The target was a DUF3572 domain-containing protein from Rhodobacterales.

Target sequence: MERQDIAQTRALQALGWLAGQDGLLDGFLHMSGASLADLRAQAQEPAFLASVLDFILQQDDWVIDCAQALGVAPQEIVDARAILGGGDLRHWT

Starting binder sequence: SPAKRATRIVARLFKKFNDAVVKKFDAFNKRQIEAARGYLKEMQGVIKEAEEEAAKQKDKSAKELVELLVAVLKLIYKRAKRSLDKLAAQ

Predicted structure:
């Protein structure tokens, strides 16, 4: 699986975890101005997935809890965000 | 409340699905590919369970939350399946 595909998969997993977190999900909806329908409609967009990870990355305990739920090291959440935000972005234009 | 019950259902189903999420696709041999197809079948089972839960929800917000989970699980499944199909074709 390519680095970009792995990063997007991790972000989708993080969104799935977030959907099960009553208070945190509400926090993300408030910050982003998004509805649940918006989340569903945008879930495959890399920029949207990056914003999900940005929200989680605001607090170390959220990153730890998410990573634990996903069965990955916390660094994998950090790495996924970096890849989505520019790690594999092409800049030749 | 229906919303809190829906949140617990989403958390449970996501955990069940994530336990089946395919690991280390990049290094699979043929036997590992067949085992990974078993994980895809488990993922499909959880997606079906989530769809059934969404159909049971009477509360609009609860239904939308479970439907969000269904959409997310389908996207993860689609990526996992595409990755496995590429490996199996090599």
């Amino acid at each position: 699986m390519e680095r970009q595909d792995i990063a997007q998969t991790r972000a989708l997993q993080a969104l799935g975890w977030l959907a099960g977190q009553d208070g945190l999900l509400d926090g993300f909806l408030h910050m982003s101005g998004a509805s649940l329908a918006d989340l569903r409609a945008q879930a495959q967009e890399p920029a949207f997935l990056a914003s999900v990870l940005d929200f989680i990355l605001q607090q170390d305990d959220w990153v730890i809890d998410c990573a634990q739920a996903l069965g990955v090291a916390p660094q994998e959440i950090v790495d996924a965000r970096a890849i989505l935000g520019g790690g594999d972005l092409r800049h030749w234009t | 409340s229906p919303a809190k019950r829906a949140t617990r259902i989403v958390a449970r189903l996501f955990k069940k699905f994530n336990d089946a999420v395919v690991k280390k696709f990049d290094a699979f041999n043929k036997r590992q590919i067949e085992a990974a197809r078993g994980y895809l079948k488990e993922m499909q089972g959880v997606i079906k369970e989530a769809e059934e839960e969404a159909a049971k929800q009477k509360d609009k917000s609860a239904k939308e939350l479970v439907e969000l989970l269904v959409a997310v699980l389908k996207l993860i499944y689609k990526r996992a399946k595409r990755s496995l199909d590429k490996l199996a074709a090599q």

All structures and outcomes below reflect a computational view of the interface, not laboratory measurements.

The first step replaced F with Y at position 14 and I with K at position 76. In binder helix 1, F14 had rested against target Q13, G16, W17 and L70, while I76 in helix 3 had met target L12 and Q13. Predicted affinity fell sharply, and the starting design remained the parent. The variant could not be placed reliably on the target. Burial of a hydroxyl, a charge or both may have been responsible.

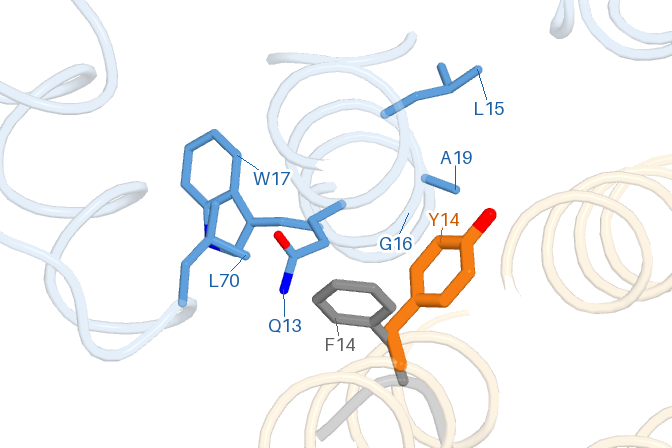
F (gray) to Y (orange) at position 14, overlaid on the parent's pose, with target Q13, G16, W17 and L70 in blue. Dashes in these pictures mark polar contacts in a single prediction; a bond that most other predictions lack is treated as absent in the text.

The next step combined A to R at position 3 with R to I at position 79. Binder A3 had lacked a steady partner, whereas R79 had formed a salt bridge with target D5 and a hydrogen bond with Q8. In silico, the pair raised affinity greatly, and this variant became the parent. R3 formed a salt bridge with target D26, and I79 lay against target D5 and Q8. Either the new charge pair or the nonpolar packing could have supplied the gain.

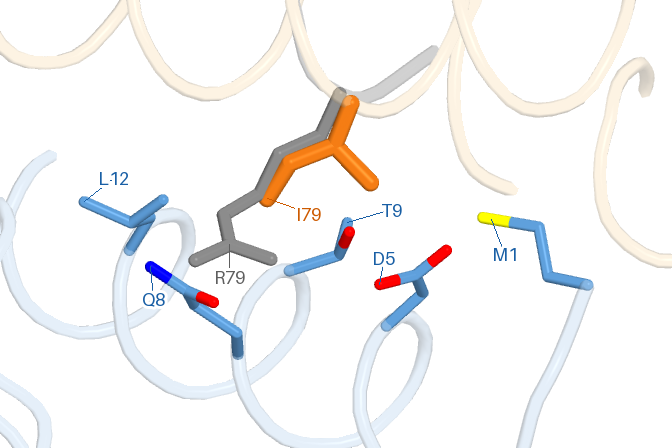
R to I at position 79, with target D5, Q8 and L12.

E to S at position 64 was then paired with L to V at position 68. These helix 3 residues had touched target L36 and target L39 and R40, respectively. The variant was predicted to bind worse and was set aside. Both positions kept their partners, and V68 also met L36, so the shorter side chains may simply have filled the space less well.

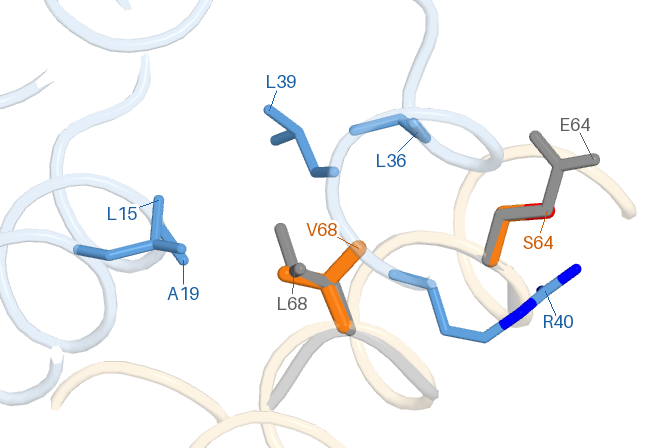
L to V at position 68 and E to S at position 64, with target L36, L39 and R40.

R to V at position 82 altered a helix 3 residue that had formed a salt bridge with target D5. The modelled grip was essentially unchanged, and the parent was kept. V82 had no steady contact, while binder N18 regained a hydrogen bond to the backbone of target A69, lost in the second step. The salt bridge appeared dispensable, or its loss was offset.

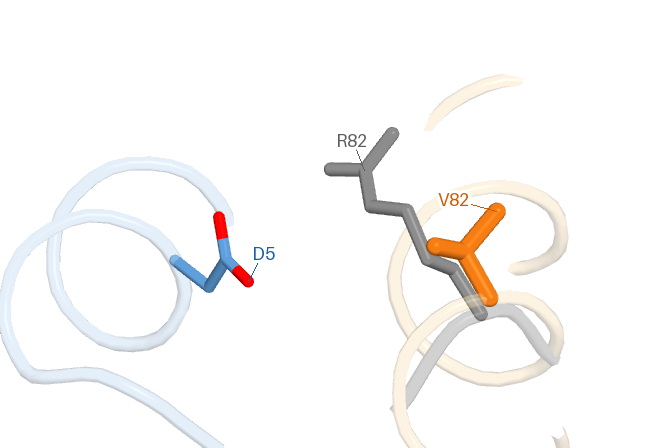
R to V at position 82, with target D5.

A to Y at position 11 enlarged a helix 1 residue that had sat against target G20. Computed affinity stayed about level, and alanine was retained. The tyrosine only grazed target W17, G20, Q21 and A69, and binder K15 gained a hydrogen bond to the A69 backbone. The ring probably buried too little surface to matter.

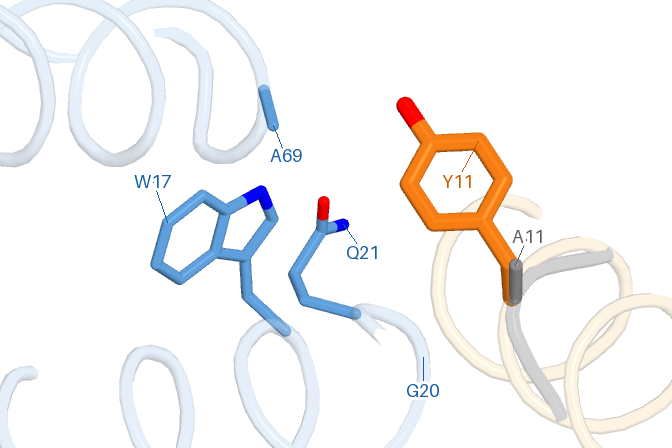
A to Y at position 11, with target W17, G20, Q21 and A69.

The following step introduced L to M at position 65 and L to S at position 75. L65 had contacted target A19 and L36, and L75 target L12, A43 and Q44. Together the replacements lowered predicted affinity, and neither was kept. M65 lost A19, while S75 lost A43 but still touched L12 and hydrogen-bonded to Q44. The polar bond apparently did not repay the nonpolar contact lost across the two sites.

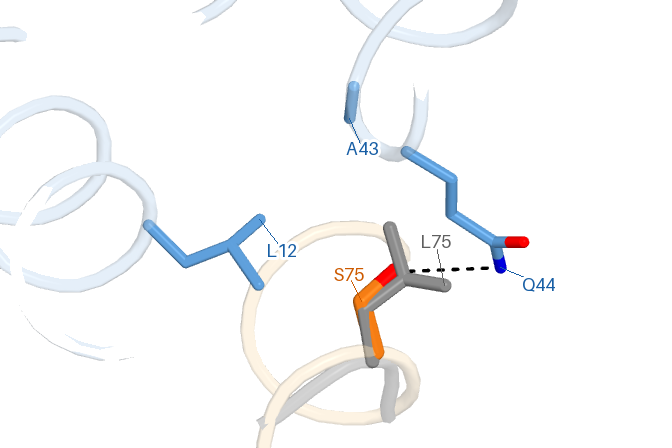
L to S at position 75, with target L12, A43 and Q44.

F to L at position 14 came with I to M at position 76, revisiting the ring beside target Q13, G16, W17 and L70 and the isoleucine beside target L12 and Q13. The resulting binder was expected to bind worse, so the parent stood. M76 kept its partners, but L14 reached only G16 and W17, and binder N18 lost its hold on target L70. This pointed to position 14, although the pairing left the cause uncertain.

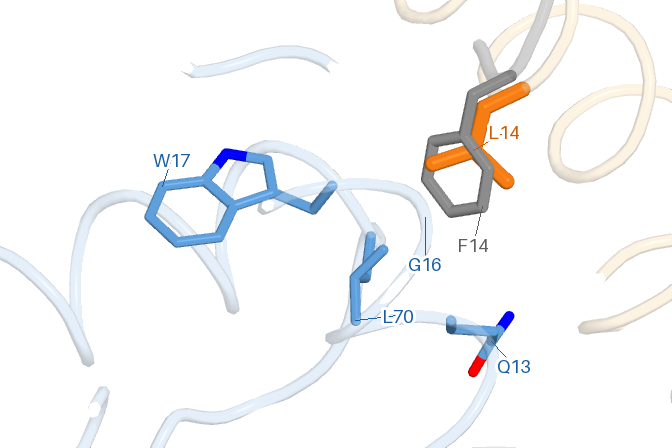
F to L at position 14, with target Q13, G16, W17 and L70.

A to Y at position 71 changed a helix 3 residue that had only brushed target R40. Grafting it onto the parent improved the modelled grip, and the variant became the new parent. Y71 lay against target R40 and A43 and hydrogen-bonded to Q44. Elsewhere, binder F25 gained contact with target M1 and T9 and binder N18 bonded to the backbone of target A69, while binder D26 lost a salt bridge to target R10. The benefit could have been local or due to this wider adjustment.

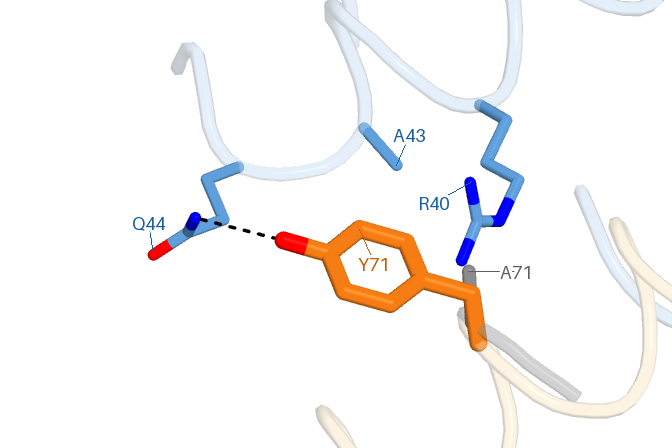
A to Y at position 71, with target R40, A43 and Q44.

Next came F to L at position 28, where the helix 1 ring had touched target M1. Predicted affinity decreased steeply, and phenylalanine was retained. L28 made no steady contact, and binder F25 lost target T9. New contacts from binder V22 to target L70 and G71, and the restored bridge from binder D26 to target R10, evidently did not compensate. The larger ring may have helped seat the binder against the target's N-terminus.

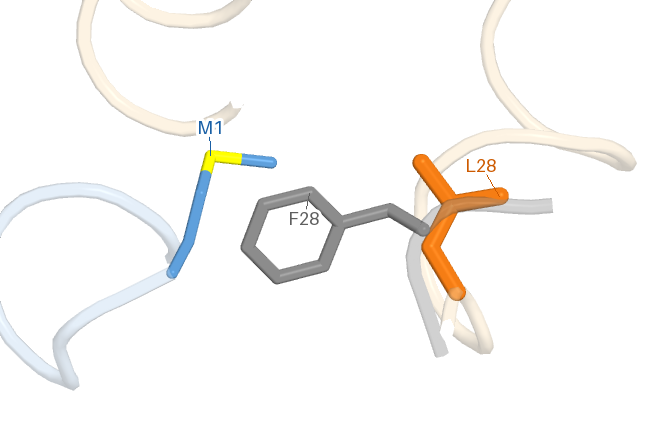
F to L at position 28, with target M1.

Y to S at position 71 removed the side chain that had engaged target R40, A43 and Q44. In silico, affinity was hardly altered, and the parent kept its tyrosine. S71 only skimmed R40, binder E67 came to rest against that arginine, and binder I79 lost target Q8. Since serine did about as well, the ring's own contacts could not fully explain the earlier advantage over alanine.

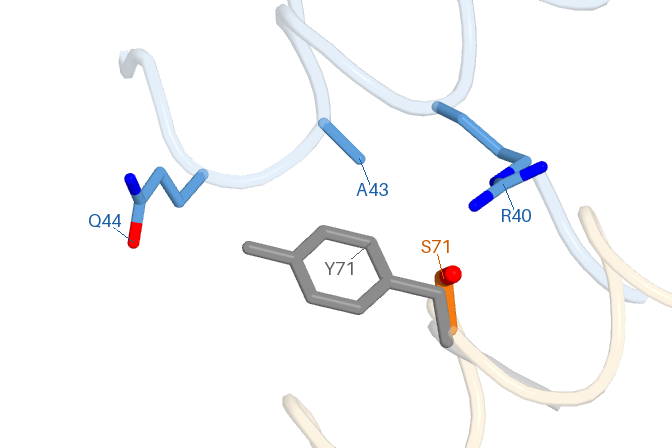
Y to S at position 71, with target R40, A43 and Q44.

L to M at position 75 varied the residue lying against target L12, A43 and Q44. The variant was predicted to bind about equally well, and leucine stayed. Methionine preserved the same contacts, suggesting that a flexible nonpolar side chain of similar size could serve here.

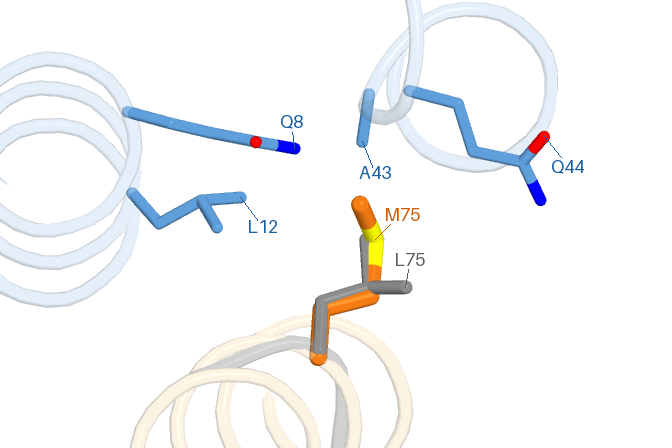
L to M at position 75, with target L12, A43 and Q44.

Another step joined L to K at position 68 with S to I at position 83. L68 had contacted target L39 and R40, and S83 target M1. These replacements greatly loosened the computed grip and were discarded. No dependable binding arrangement emerged, so there were no new contacts to interpret. Lysine would have brought positive charge to a nonpolar contact beside R40, but the bulkier residue at position 83 may also have contributed.

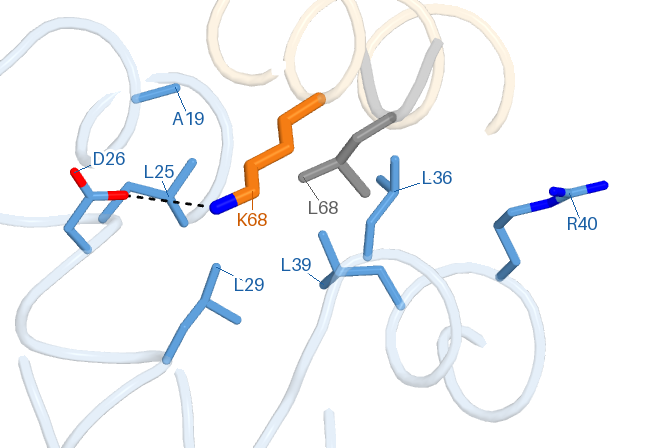
L to K at position 68, with target L36, L39 and R40.

F to L at position 14 was then combined with K to R at position 24. F14 had covered target Q13, G16, W17 and L70, whereas K24 had scarcely reached target M1. Predicted affinity dropped far below that of the parent, which was kept. L14 again met only G16 and W17, and R24 had no steady partner. Despite some gains elsewhere, binder A11 lost target G20, and binder N18 lost its bonds to the backbone of target A69 and L70. The recurring pattern suggested that F14 helped position N18.

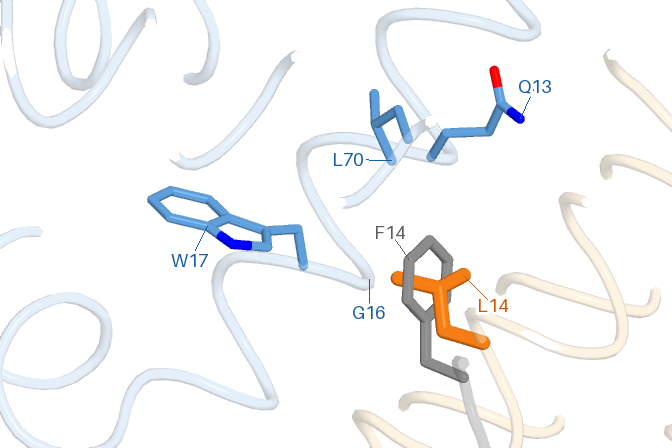
F to L at position 14, beside target Q13, G16, W17 and L70.

F to I at position 14 and L to I at position 75 changed that same aromatic contact and the leucine facing target L12, A43 and Q44. In silico, they lowered affinity markedly, and neither was adopted. I14 touched only target G16, I75 lost A43, and binder N18 parted from target A69 and L70 while gaining packing against Q13. Isoleucine branches close to the backbone and may have fitted either site poorly.

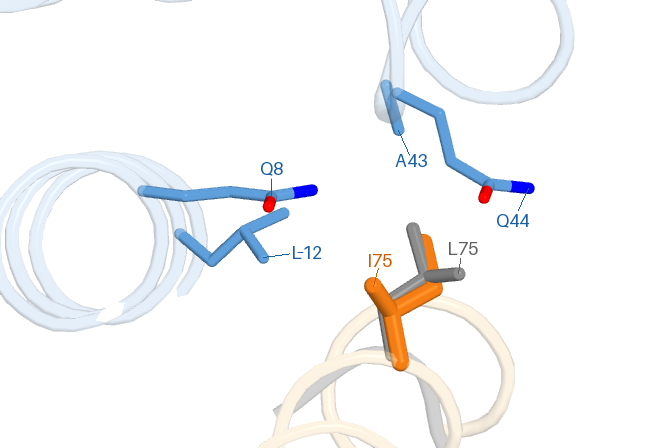
L to I at position 75, with target L12, A43 and Q44.

S to V at position 83 was made alone, at the helix 3 site adjoining target M1. The variant was predicted to bind far worse, and serine was retained. V83 still touched M1, but binder F28 lost that residue and binder F25 lost target T9. The branched side chain plausibly disturbed the fit of the target's N-terminus against these rings.

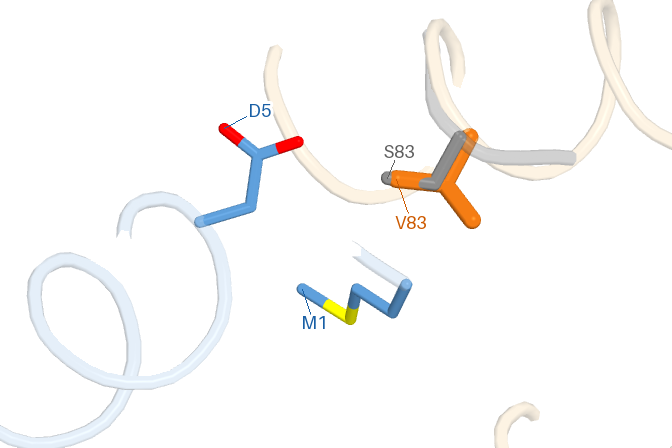
S to V at position 83, with target M1 and D5.

R to Y at position 3 exchanged the helix 1 residue that had formed a salt bridge with target D26. The modelled grip loosened, and arginine stayed. Y3 made only glancing contact with target L25, D26 and L36, and binder F25 and F28 again lost target T9 and M1, respectively. Loss of the charge pair was the simplest explanation, though the distant changes may have mattered too.

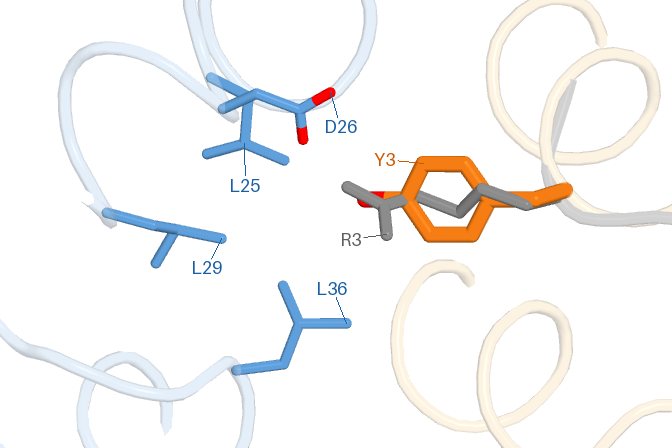
R to Y at position 3, with target L25, D26 and L36.

The best design overall carried A to R at position 3, A to Y at position 71 and R to I at position 79. It ranked far above the start, with a confidently predicted interface.

Final binder sequence: SPRKRATRIVARLFKKFNDAVVKKFDAFNKRQIEAARGYLKEMQGVIKEAEEEAAKQKDKSAKELVELLVYVLKLIYKIAKRSLDKLAAQ

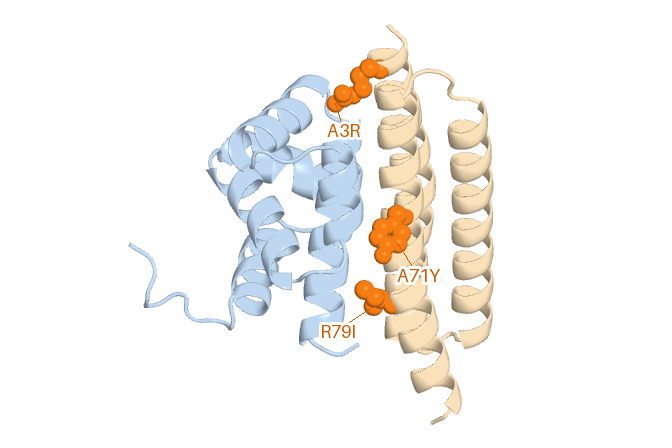
The final complex, with the target in pale blue, the binder in pale orange and side chains that differ from the start as orange spheres.

Against this target, the predictions favored a largely nonpolar face built from two binder helices, with polar contacts around it. On helix 1, they preferred phenylalanine at position 14, over target G16 and W17, with N18 nearby bonding to target Q13 and the backbone of A69 and L70. Every variant lacking F14 fared worse, although each carried a second replacement. Arginine at position 3, opposite target D26, was preferred to tyrosine. At the target's N-terminus, the favored arrangement combined the binder's aromatic F25 and F28 with a small serine at position 83; leucine at 28 or valine at 83 was enough to cause a large predicted loss.

On helix 3, the best designs kept nonpolar side chains at positions 65, 68, 72, 75, 76 and 79, mostly against the target's leucine-rich surface. Position 75 accepted leucine or methionine, position 71 accepted tyrosine or serine, and positions 11 and 82 tolerated the replacements tried. On the evidence of paired replacements, the predictions argued against putting lysine at position 68 or 76 and against shortening the leucines at 68 and 75.